# Fitting a minibinder to an acorn worm retinoid-binding protein

The surface this binder covers includes a helical stretch rich in leucine, methionine and phenylalanine, with neighbouring loops and strands. It belongs to cellular retinoic acid-binding protein 1-like, from Enteropneusta. Every structure and binding outcome here is computed, and none is measured.

Target sequence: MPNFAGTWMHVKSENFSEYLKANGLNFLLASMMSKASPTLEIHQTGDEFVIRTITTMKTREQQFTVGQAFEEVHWSGGTKQSIAIFEGDKLVIKSVVDPENNPVIERELIGEDETELMMTLRKGDVVAKRYFKKRD

Starting binder, 92 residues: PVEAFMGFFSDEVMALLLEAAPLAIKLMRYYFDGFDGDGDVDDAEEVKEAMRRLDAILEEIKEKAPDLDDEEIVEALEFLVKYYFDDDDDDD

Co-folded model of the target and the binder:
């Protein structure tokens, strides 16, 4: 099981504004949110995760156990149930209901010493990537 | 820098920008928060209404100031979010 634990600094994003627009955000929100450079604090104990996303605006916390549904915000408003699974070395979070019409978030460790974390964000045919580097 | 910002736009456009900024903050907090549990913006209808109002304000800005492109509107609202509506400590 890959170890995502650590503090991760945002390096760059690719196509993230388009991913946000694909989820229904207007040009203003997509632009403003796409410029965020969050810090990720990830705690991992076996299959239990706490992921804190830290921005200047707010700190968000997700808590989940792999294989068990958890609630998160739906892009159209309200909440939805999501589930995290491992597909090989990728941690994949997707919607429990109607996953093909909802976003899919993938996280994987890359680089020679696994010092980089790459997120892939999918909504329909739109694919965005966000890259993080482990803080020393 | 605040005084220069205040004089850059007409009174009508500034009023629209000042109305849009708190809506943008509300919506960004909804999406960054993930789940708030307290009912401010956790209702799907409230989020949809806030988005519709923000969209309408953005269209009115473009009508009243056709020389502003999307990036300039974004920069203006980023400034307002930072200097007028930014809480430089934790939200209470």
């Amino acid at each position: 099981m890959p170890n995502f634990a650590g503090t991760w600094m945002h390096v760059k994003s690719e196509n993230f504004s388009e991913y946000l627009k694909a989820n229904g955000l207007n040009f203003l929100l997509a632009s403003m949110m796409s410029k965020a450079s969050p810090t990720l604090e990830i705690h991992q104990t076996g299959d239990e995760f706490v992921i804190r996303t830290i921005t200047t605006m707010k700190t968000r916390e997700q808590q989940f156990t792999v294989g068990q549904a958890f609630e998160e915000v739906h892009w159209s408003g309200g909440t939805k149930q999501s589930i995290a699974i491992f597909e090989g070395d990728k941690l994949v979070i997707k919607s429990v209901v109607d996953p093909e019409n909802n976003p899919v978030i993938e996280r994987e460790l890359i680089g020679e010493d696994e010092t980089e974390l790459m997120m892939t964000l999918r909504k329909g045919d739109v694919v965005a990537k966000r890259y993080f580097k482990k803080r020393d | 820098p605040v005084e220069a910002f205040m004089g850059f736009f007409s009174d009508e456009v500034m009023a629209l920008l000042l109305e849009a900024a708190p809506l943008a903050i509300k919506l960004m907090r909804y999406y960054f928060d993930g789940f708030d549990g307290d009912g401010d913006v956790d209702d799907a209808e409230e989020v949809k209404e806030a988005m519709r109002r923000l969209d309408a304000i953005l269209e009115e800005i473009k009508e009243k100031a056709p020389d502003l492109d999307d990036e300039e509107i974004v920069e203006a609202l980023e400034f307002l979010v930072k200097y007028y509506f930014d809480d430089d400590d934790d939200d209470d």

Each mutant is made from, and compared with, the current lead, initially the starting binder. Residues are the binder's unless marked as the target's.

## Helix 2 and its neighbours

Problem: With Leu27→Ile, Arg29→Trp and Tyr30→Gln, is binding tightened or loosened?

Solution: Loosened, the prediction suggests. Ile27 gains target Trp75 and Trp29 gains target Lys58, but Gln30 gives up target Val73. Hydrogen bonds from positions 30 and 31 to the target backbone also disappear, perhaps outweighing the added packing.

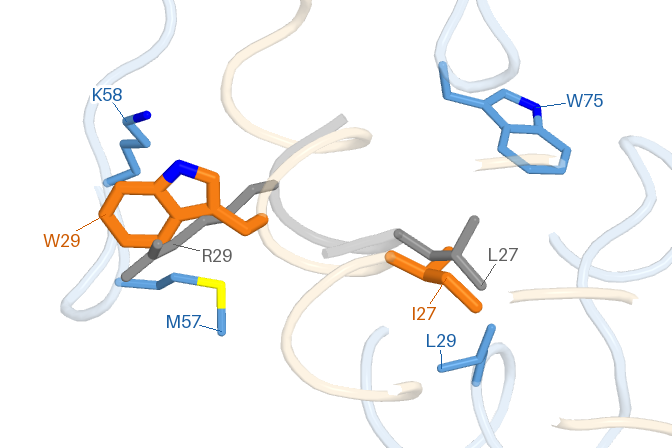
Leu27→Ile and Arg29→Trp beside target Leu29, Met57 and Trp75, with old side chains gray, new ones orange and target residues blue. Here and below, any dashes link polar atoms that lie close in one sampled model; some don't hold up in repeat predictions, and the text doesn't count them.

Problem: Do Tyr30→Phe, Phe32→Val, Ala44→Pro and Asp70→Arg weaken or strengthen the association?

Solution: They weaken it, as modelled. Both of those hydrogen bonds again vanish, and the smaller Val32 loses the packing against target Met33, Ala36 and Met57. Pro44 only grazes target Gly77, while Arg70 keeps target Phe27.

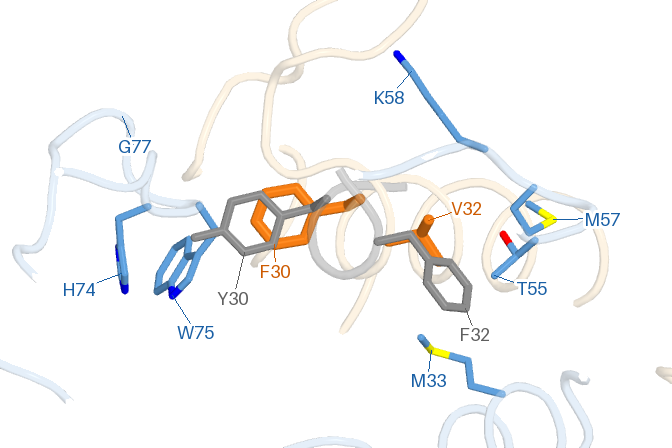
Phe32→Val and Tyr30→Phe near target Met33, Met57 and Trp75.

Problem: How do Met28→Leu, Val47→Ala, Leu54→His and Leu58→Ile affect the bound state?

Solution: It is predicted to be greatly destabilised, and no reliable pose emerges. In the current lead, Met28 lies among target Met32, Met33 and Met57, and Leu54 covers target Leu28 and Leu29. A branched leucine or polar histidine may fit these oily sites poorly.

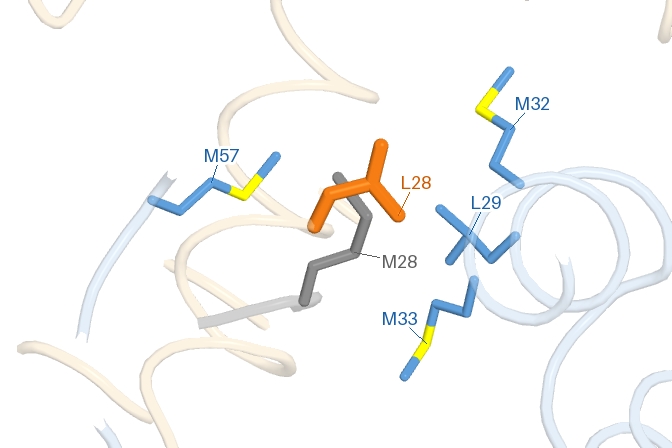
Met28→Leu among target Met32, Met33 and Met57.

Problem: Is binding impaired by Tyr31→Asp, Gly34→Leu, Ala44→Arg and Glu78→Lys?

Solution: Yes, predicted binding is impaired. The binder shifts, and Leu34 and Arg44 reach target Trp75. However, Asp31 loses the tyrosine's hold on target Leu25, Met33 and Trp75, and Lys78 turns a salt bridge with target Lys35 into likely repulsion.

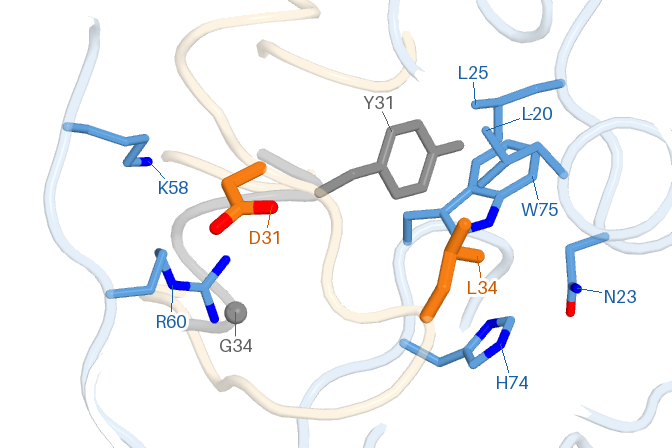
Tyr31→Asp and Gly34→Leu near target Leu25, Arg60 and Trp75.

Problem: With Met28→Phe, Ala44→Leu, Asp70→Gly and Glu78→Arg, is binding tightened or loosened?

Solution: Greatly loosened, by prediction. No dependable pose is available to explain it, but a rigid ring may crowd the target's methionines, and arginine cannot replace glutamate's salt bridge to target Lys35.

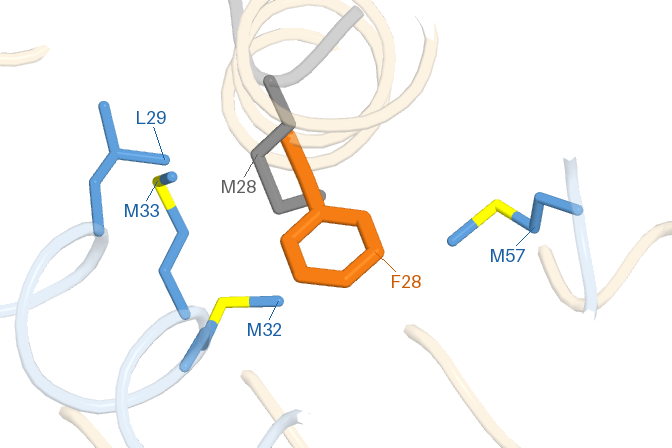
Met28→Phe among target Met32, Met33 and Met57.

## Around the loop after helix 2

Problem: Do Leu27→Val, Phe32→Tyr, Met51→Glu and Leu58→Gln weaken or strengthen the association?

Solution: They sharply weaken the modelled association. The pose shifts, with Tyr32 meeting target Thr53 and Arg60 instead of the methionines. Glu51 largely lets go of target Leu29, and Gln58 sets a polar amide against target Phe27 and Leu28, plausibly a poor match.

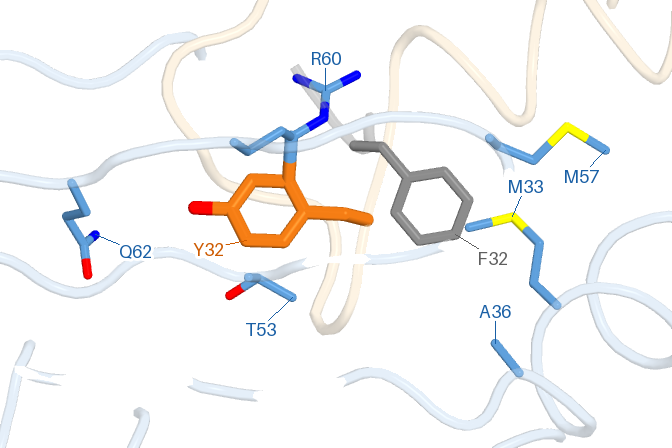
Phe32→Tyr near target Met33, Thr53, Met57 and Arg60.

Problem: What do Ala24→Asp, Tyr31→Lys, Phe32→Glu and Phe35→Leu do to the bound state?

Solution: The computed complex is severely destabilised, and the binder's placement becomes uncertain. Three aromatic contacts are replaced, and three charges arrive beside largely nonpolar surface, where shedding their water is probably costly.

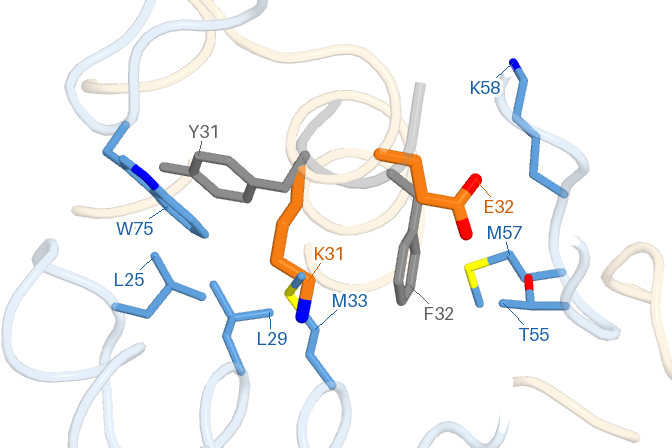
Tyr31→Lys and Phe32→Glu, laid onto the earlier pose, near target Leu25, Met33 and Trp75.

Problem: Is binding impaired by Phe32→Ser, Asp33→Ala, Phe35→Asp and Gly37→Pro?

Solution: Not at all; predicted binding is enhanced, and this mutant becomes the current lead. The pose shifts, sacrificing Phe32's packing and Asp33's salt bridge to target Lys58. Position 35 leaves target Thr79, forms salt bridges with target Arg60 and Arg107, and meets target Met119, while its backbone hydrogen-bonds to target Tyr19.

Ala33 contacts target Thr53 and bonds through its backbone to target Arg130. Pro37 rests against target Val73, His74 and Trp75, where glycine has no steady contact. Charge pairing and a stiffer loop may both help, though neither is isolated.

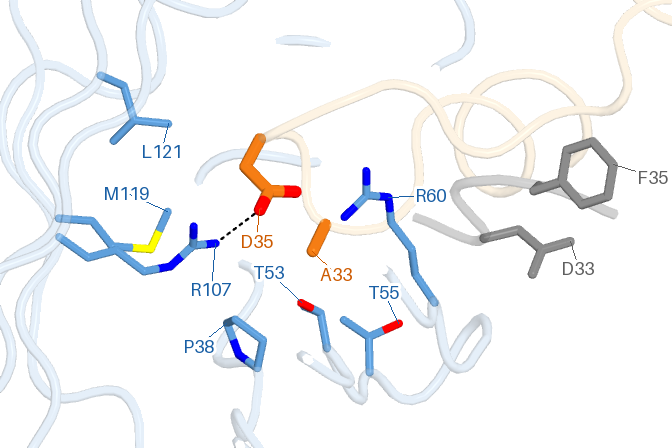
Phe35→Asp and Asp33→Ala near target Thr53, Arg60 and Arg107, with the old binder laid onto the new pose.

## Helices 3 and 4 and the adjoining loops

Problem: With Asp36→Glu, Leu58→Val and Glu78→Ala, is binding tightened or loosened?

Solution: Loosened, by the look of the model. Glu36 escapes the like charge of target Glu72 but finds no steady partner. Val58 no longer reaches target Leu28, and Ala78 forfeits the salt bridge to target Lys35, losses that probably matter more.

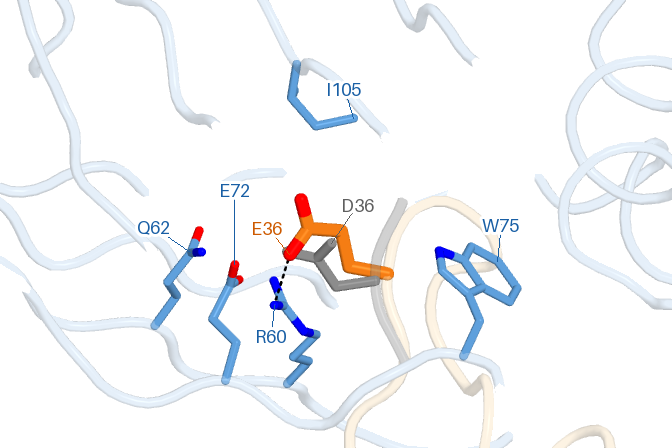
Asp36→Glu near target Arg60, Glu72 and Trp75.

Problem: Do Ile25→Thr, Asp36→Glu and Leu54→Tyr weaken or strengthen the association?

Solution: They are predicted to weaken it greatly. Thr25 loses only a glancing contact, and Glu36 touches target Arg60 while staying near target Glu72. Tyr54 trades target Leu29 for target Asn26, and both Leu58 and Ile73 leave target Phe27, suggesting that the bulky ring disturbs nearby packing.

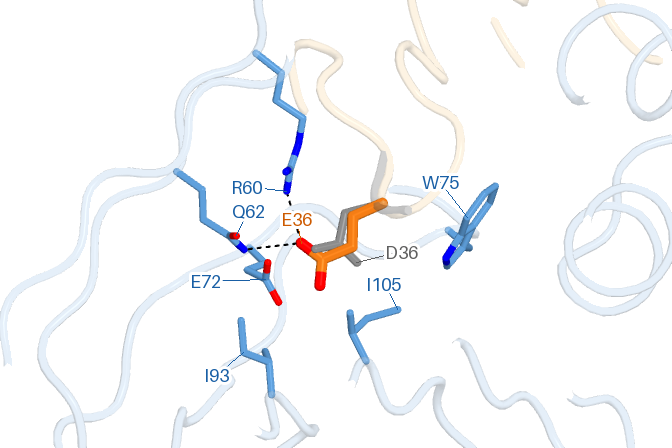
Asp36→Glu beside target Arg60, Gln62 and Glu72.

Problem: How would you characterise the impact of Leu54→Gly, Glu78→Lys and Asp88→Tyr?

Solution: The modelled bound state is strongly destabilised. Gly54 has no side chain to cover target Leu28 and Leu29, and Lys78 again faces target Lys35. New contacts, including Tyr88 against target Met32 and Met57, apparently cannot compensate.

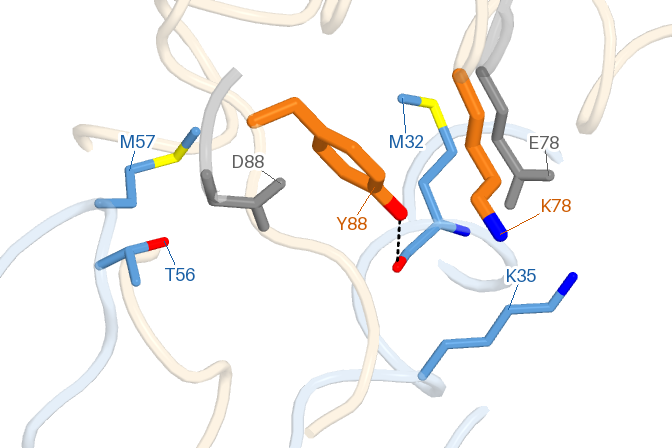
Glu78→Lys and Asp88→Tyr near target Met32, Lys35 and Met57.

Problem: Is binding impaired by Asp35→Trp, Pro37→His, Asp55→Leu and Leu58→Tyr?

Solution: Yes, heavily, in the prediction. Trp35 swaps the arginine salt bridges for target Val73, His37 loses proline's packing, and Leu55 drops the hydrogen bond to target Asn26. Tyr58 keeps its partners, but the binder shifts and Lys62, Ile73 and Val74 come off target Phe27.

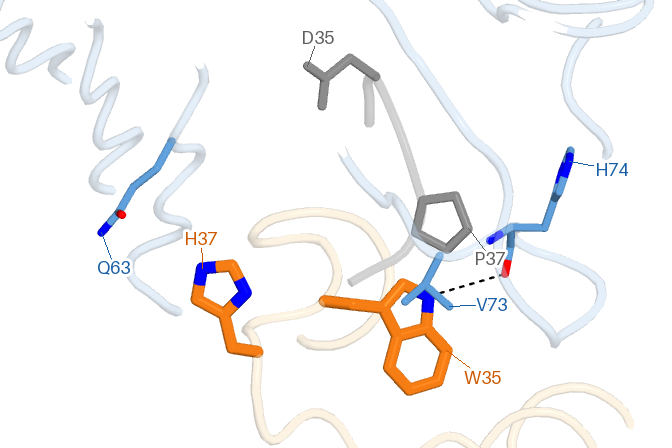
Asp35→Trp and Pro37→His near target Val73 and His74, with the old binder laid onto the new pose.

## The face against target Phe27, Leu28 and Leu29

Problem: With Leu27→Thr, Leu54→Ala, Ile73→Val and Glu78→Lys, is binding tightened or loosened?

Solution: It is expected to be far looser. Without a trustworthy pose, the old contacts offer the only clue: side chains covering target Phe27, Leu28 and Leu29 shrink, while the charge facing target Lys35 reverses.

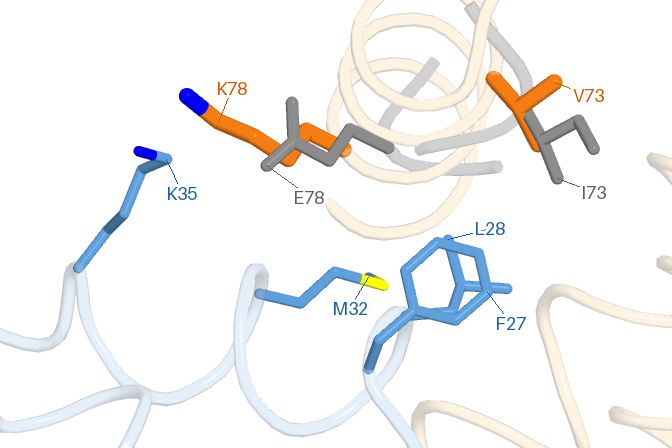
Glu78→Lys and Ile73→Val near target Phe27, Met32 and Lys35.

Problem: Do Ala24→Leu, Tyr30→Gln, Val74→Thr and Asp88→Ser weaken or strengthen the association?

Solution: They weaken the computed association. Leu24 gains packing against target Leu28, Leu29 and Met32, but the pose shifts. Thr74 loses target Phe27 and Ser31, Tyr31 loses target Leu25, and Leu54 loses target Leu29. Positions 30 and 88 make little contact before or after.

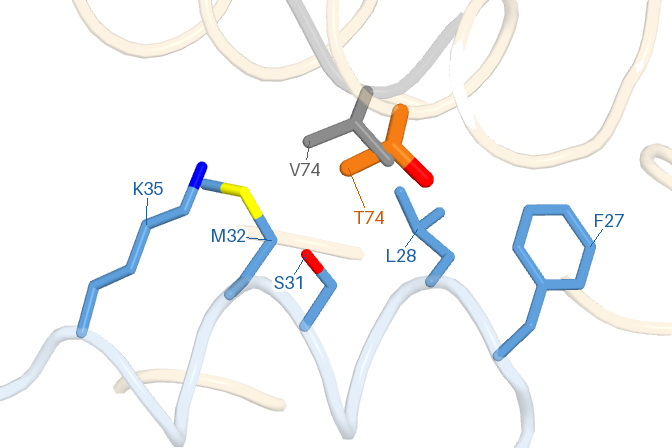
Val74→Thr beside target Phe27, Leu28 and Ser31.

Problem: How does the bound state respond to Met51→Ala, Leu54→Glu and Leu58→Lys?

Solution: It is predicted to be badly destabilised, with no convincing placement. The original residues together cover target Phe27, Leu28 and Leu29, a hydrophobic patch that a short alanine and two charged side chains are unlikely to suit.

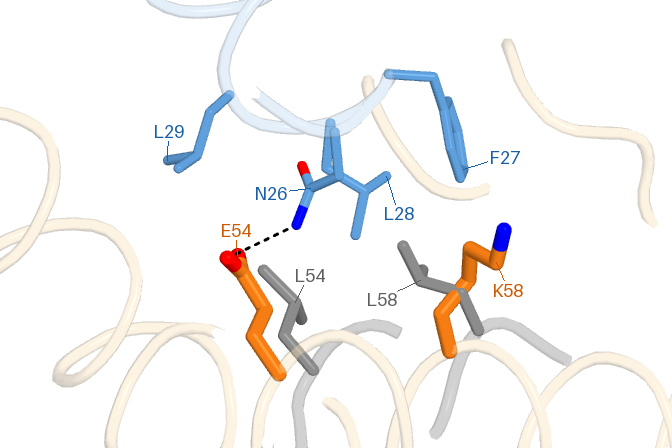
Leu54→Glu and Leu58→Lys near target Phe27, Leu28 and Leu29.

Problem: Is binding impaired by Ala24→Thr, Arg29→Lys and Tyr30→Phe?

Solution: No, modelled binding is enhanced, making this the current lead. Thr24 fits against target Leu28 and Met32, and Phe30 against target Val73, where their predecessors only brush the surface. That seems to outweigh losing Arg29's packing and hydrogen bond with target Met57. Tyr30 has already lost its starting hydrogen bond in this background, which may explain why phenylalanine is now acceptable.

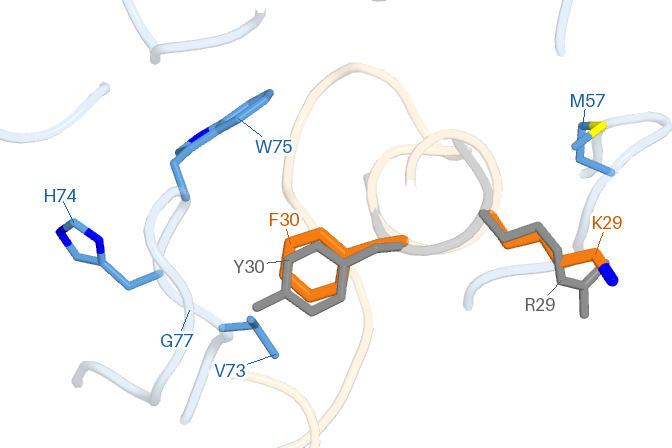
Tyr30→Phe and Arg29→Lys near target Met57 and Val73.

Problem: With Asp55→Asn, Glu59→Ala and Leu77→Phe, is binding tightened or loosened?

Solution: Loosened, according to the prediction. Asn55 keeps the hydrogen bond to target Asn26, position 59 has no steady contact either way, and Phe77 adds target Met32. The contacts do not explain this result.

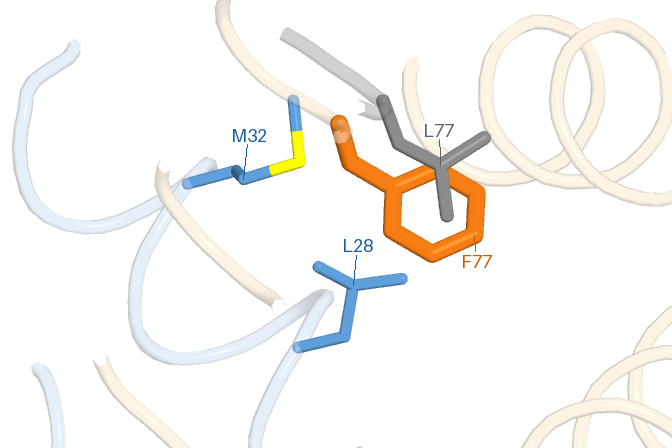
Leu77→Phe beside target Leu28 and Met32.

## The whole interface

The best design carries Ala24→Thr, Arg29→Lys, Tyr30→Phe, Phe32→Ser, Asp33→Ala, Phe35→Asp and Gly37→Pro. Its interface is confidently modelled, and it is predicted to bind far better than the start.

Final sequence: PVEAFMGFFSDEVMALLLEAAPLTIKLMKFYSAGDDPDGDVDDAEEVKEAMRRLDAILEEIKEKAPDLDDEEIVEALEFLVKYYFDDDDDDD

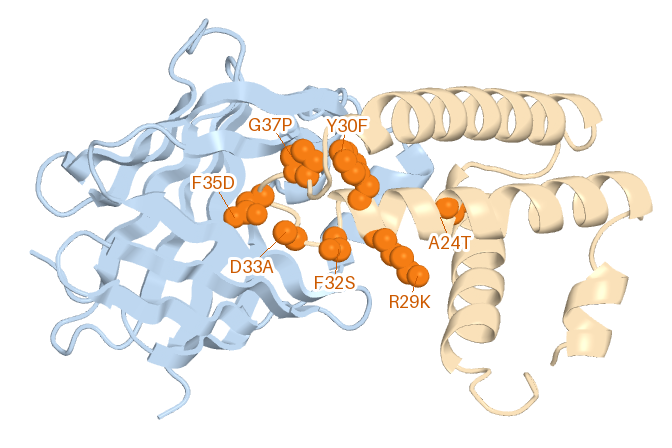
The final complex, with the target pale blue, the binder pale orange and side chains that differ from the start as orange spheres.

Because the mutations come in groups, preferences at single positions are inferences. The predictions favor medium-sized hydrophobic side chains over target Phe27, Leu28 and Leu29, especially Leu54 and Leu58, supported by Leu27, Met51, Ile73, Val74 and Leu77. They also favor flexible Met28 among the target's methionines, compact Thr24 nearby, and aromatic Phe30 and Tyr31 against target Val73 and Trp75.

In the loop, they favor Pro37 for packing and acids facing the target's basic residues. Asp35 pairs with target Arg60 and Arg107, Asp36 with target Arg60, and Asp38 with target Lys58. On helix 4, Glu78 likewise pairs with target Lys35.

The modelled outcomes argue against polar, tiny or bulky replacements at 54 and 58, a charge at 31, a positive charge at 78, and extra packing bought at the cost of established contacts.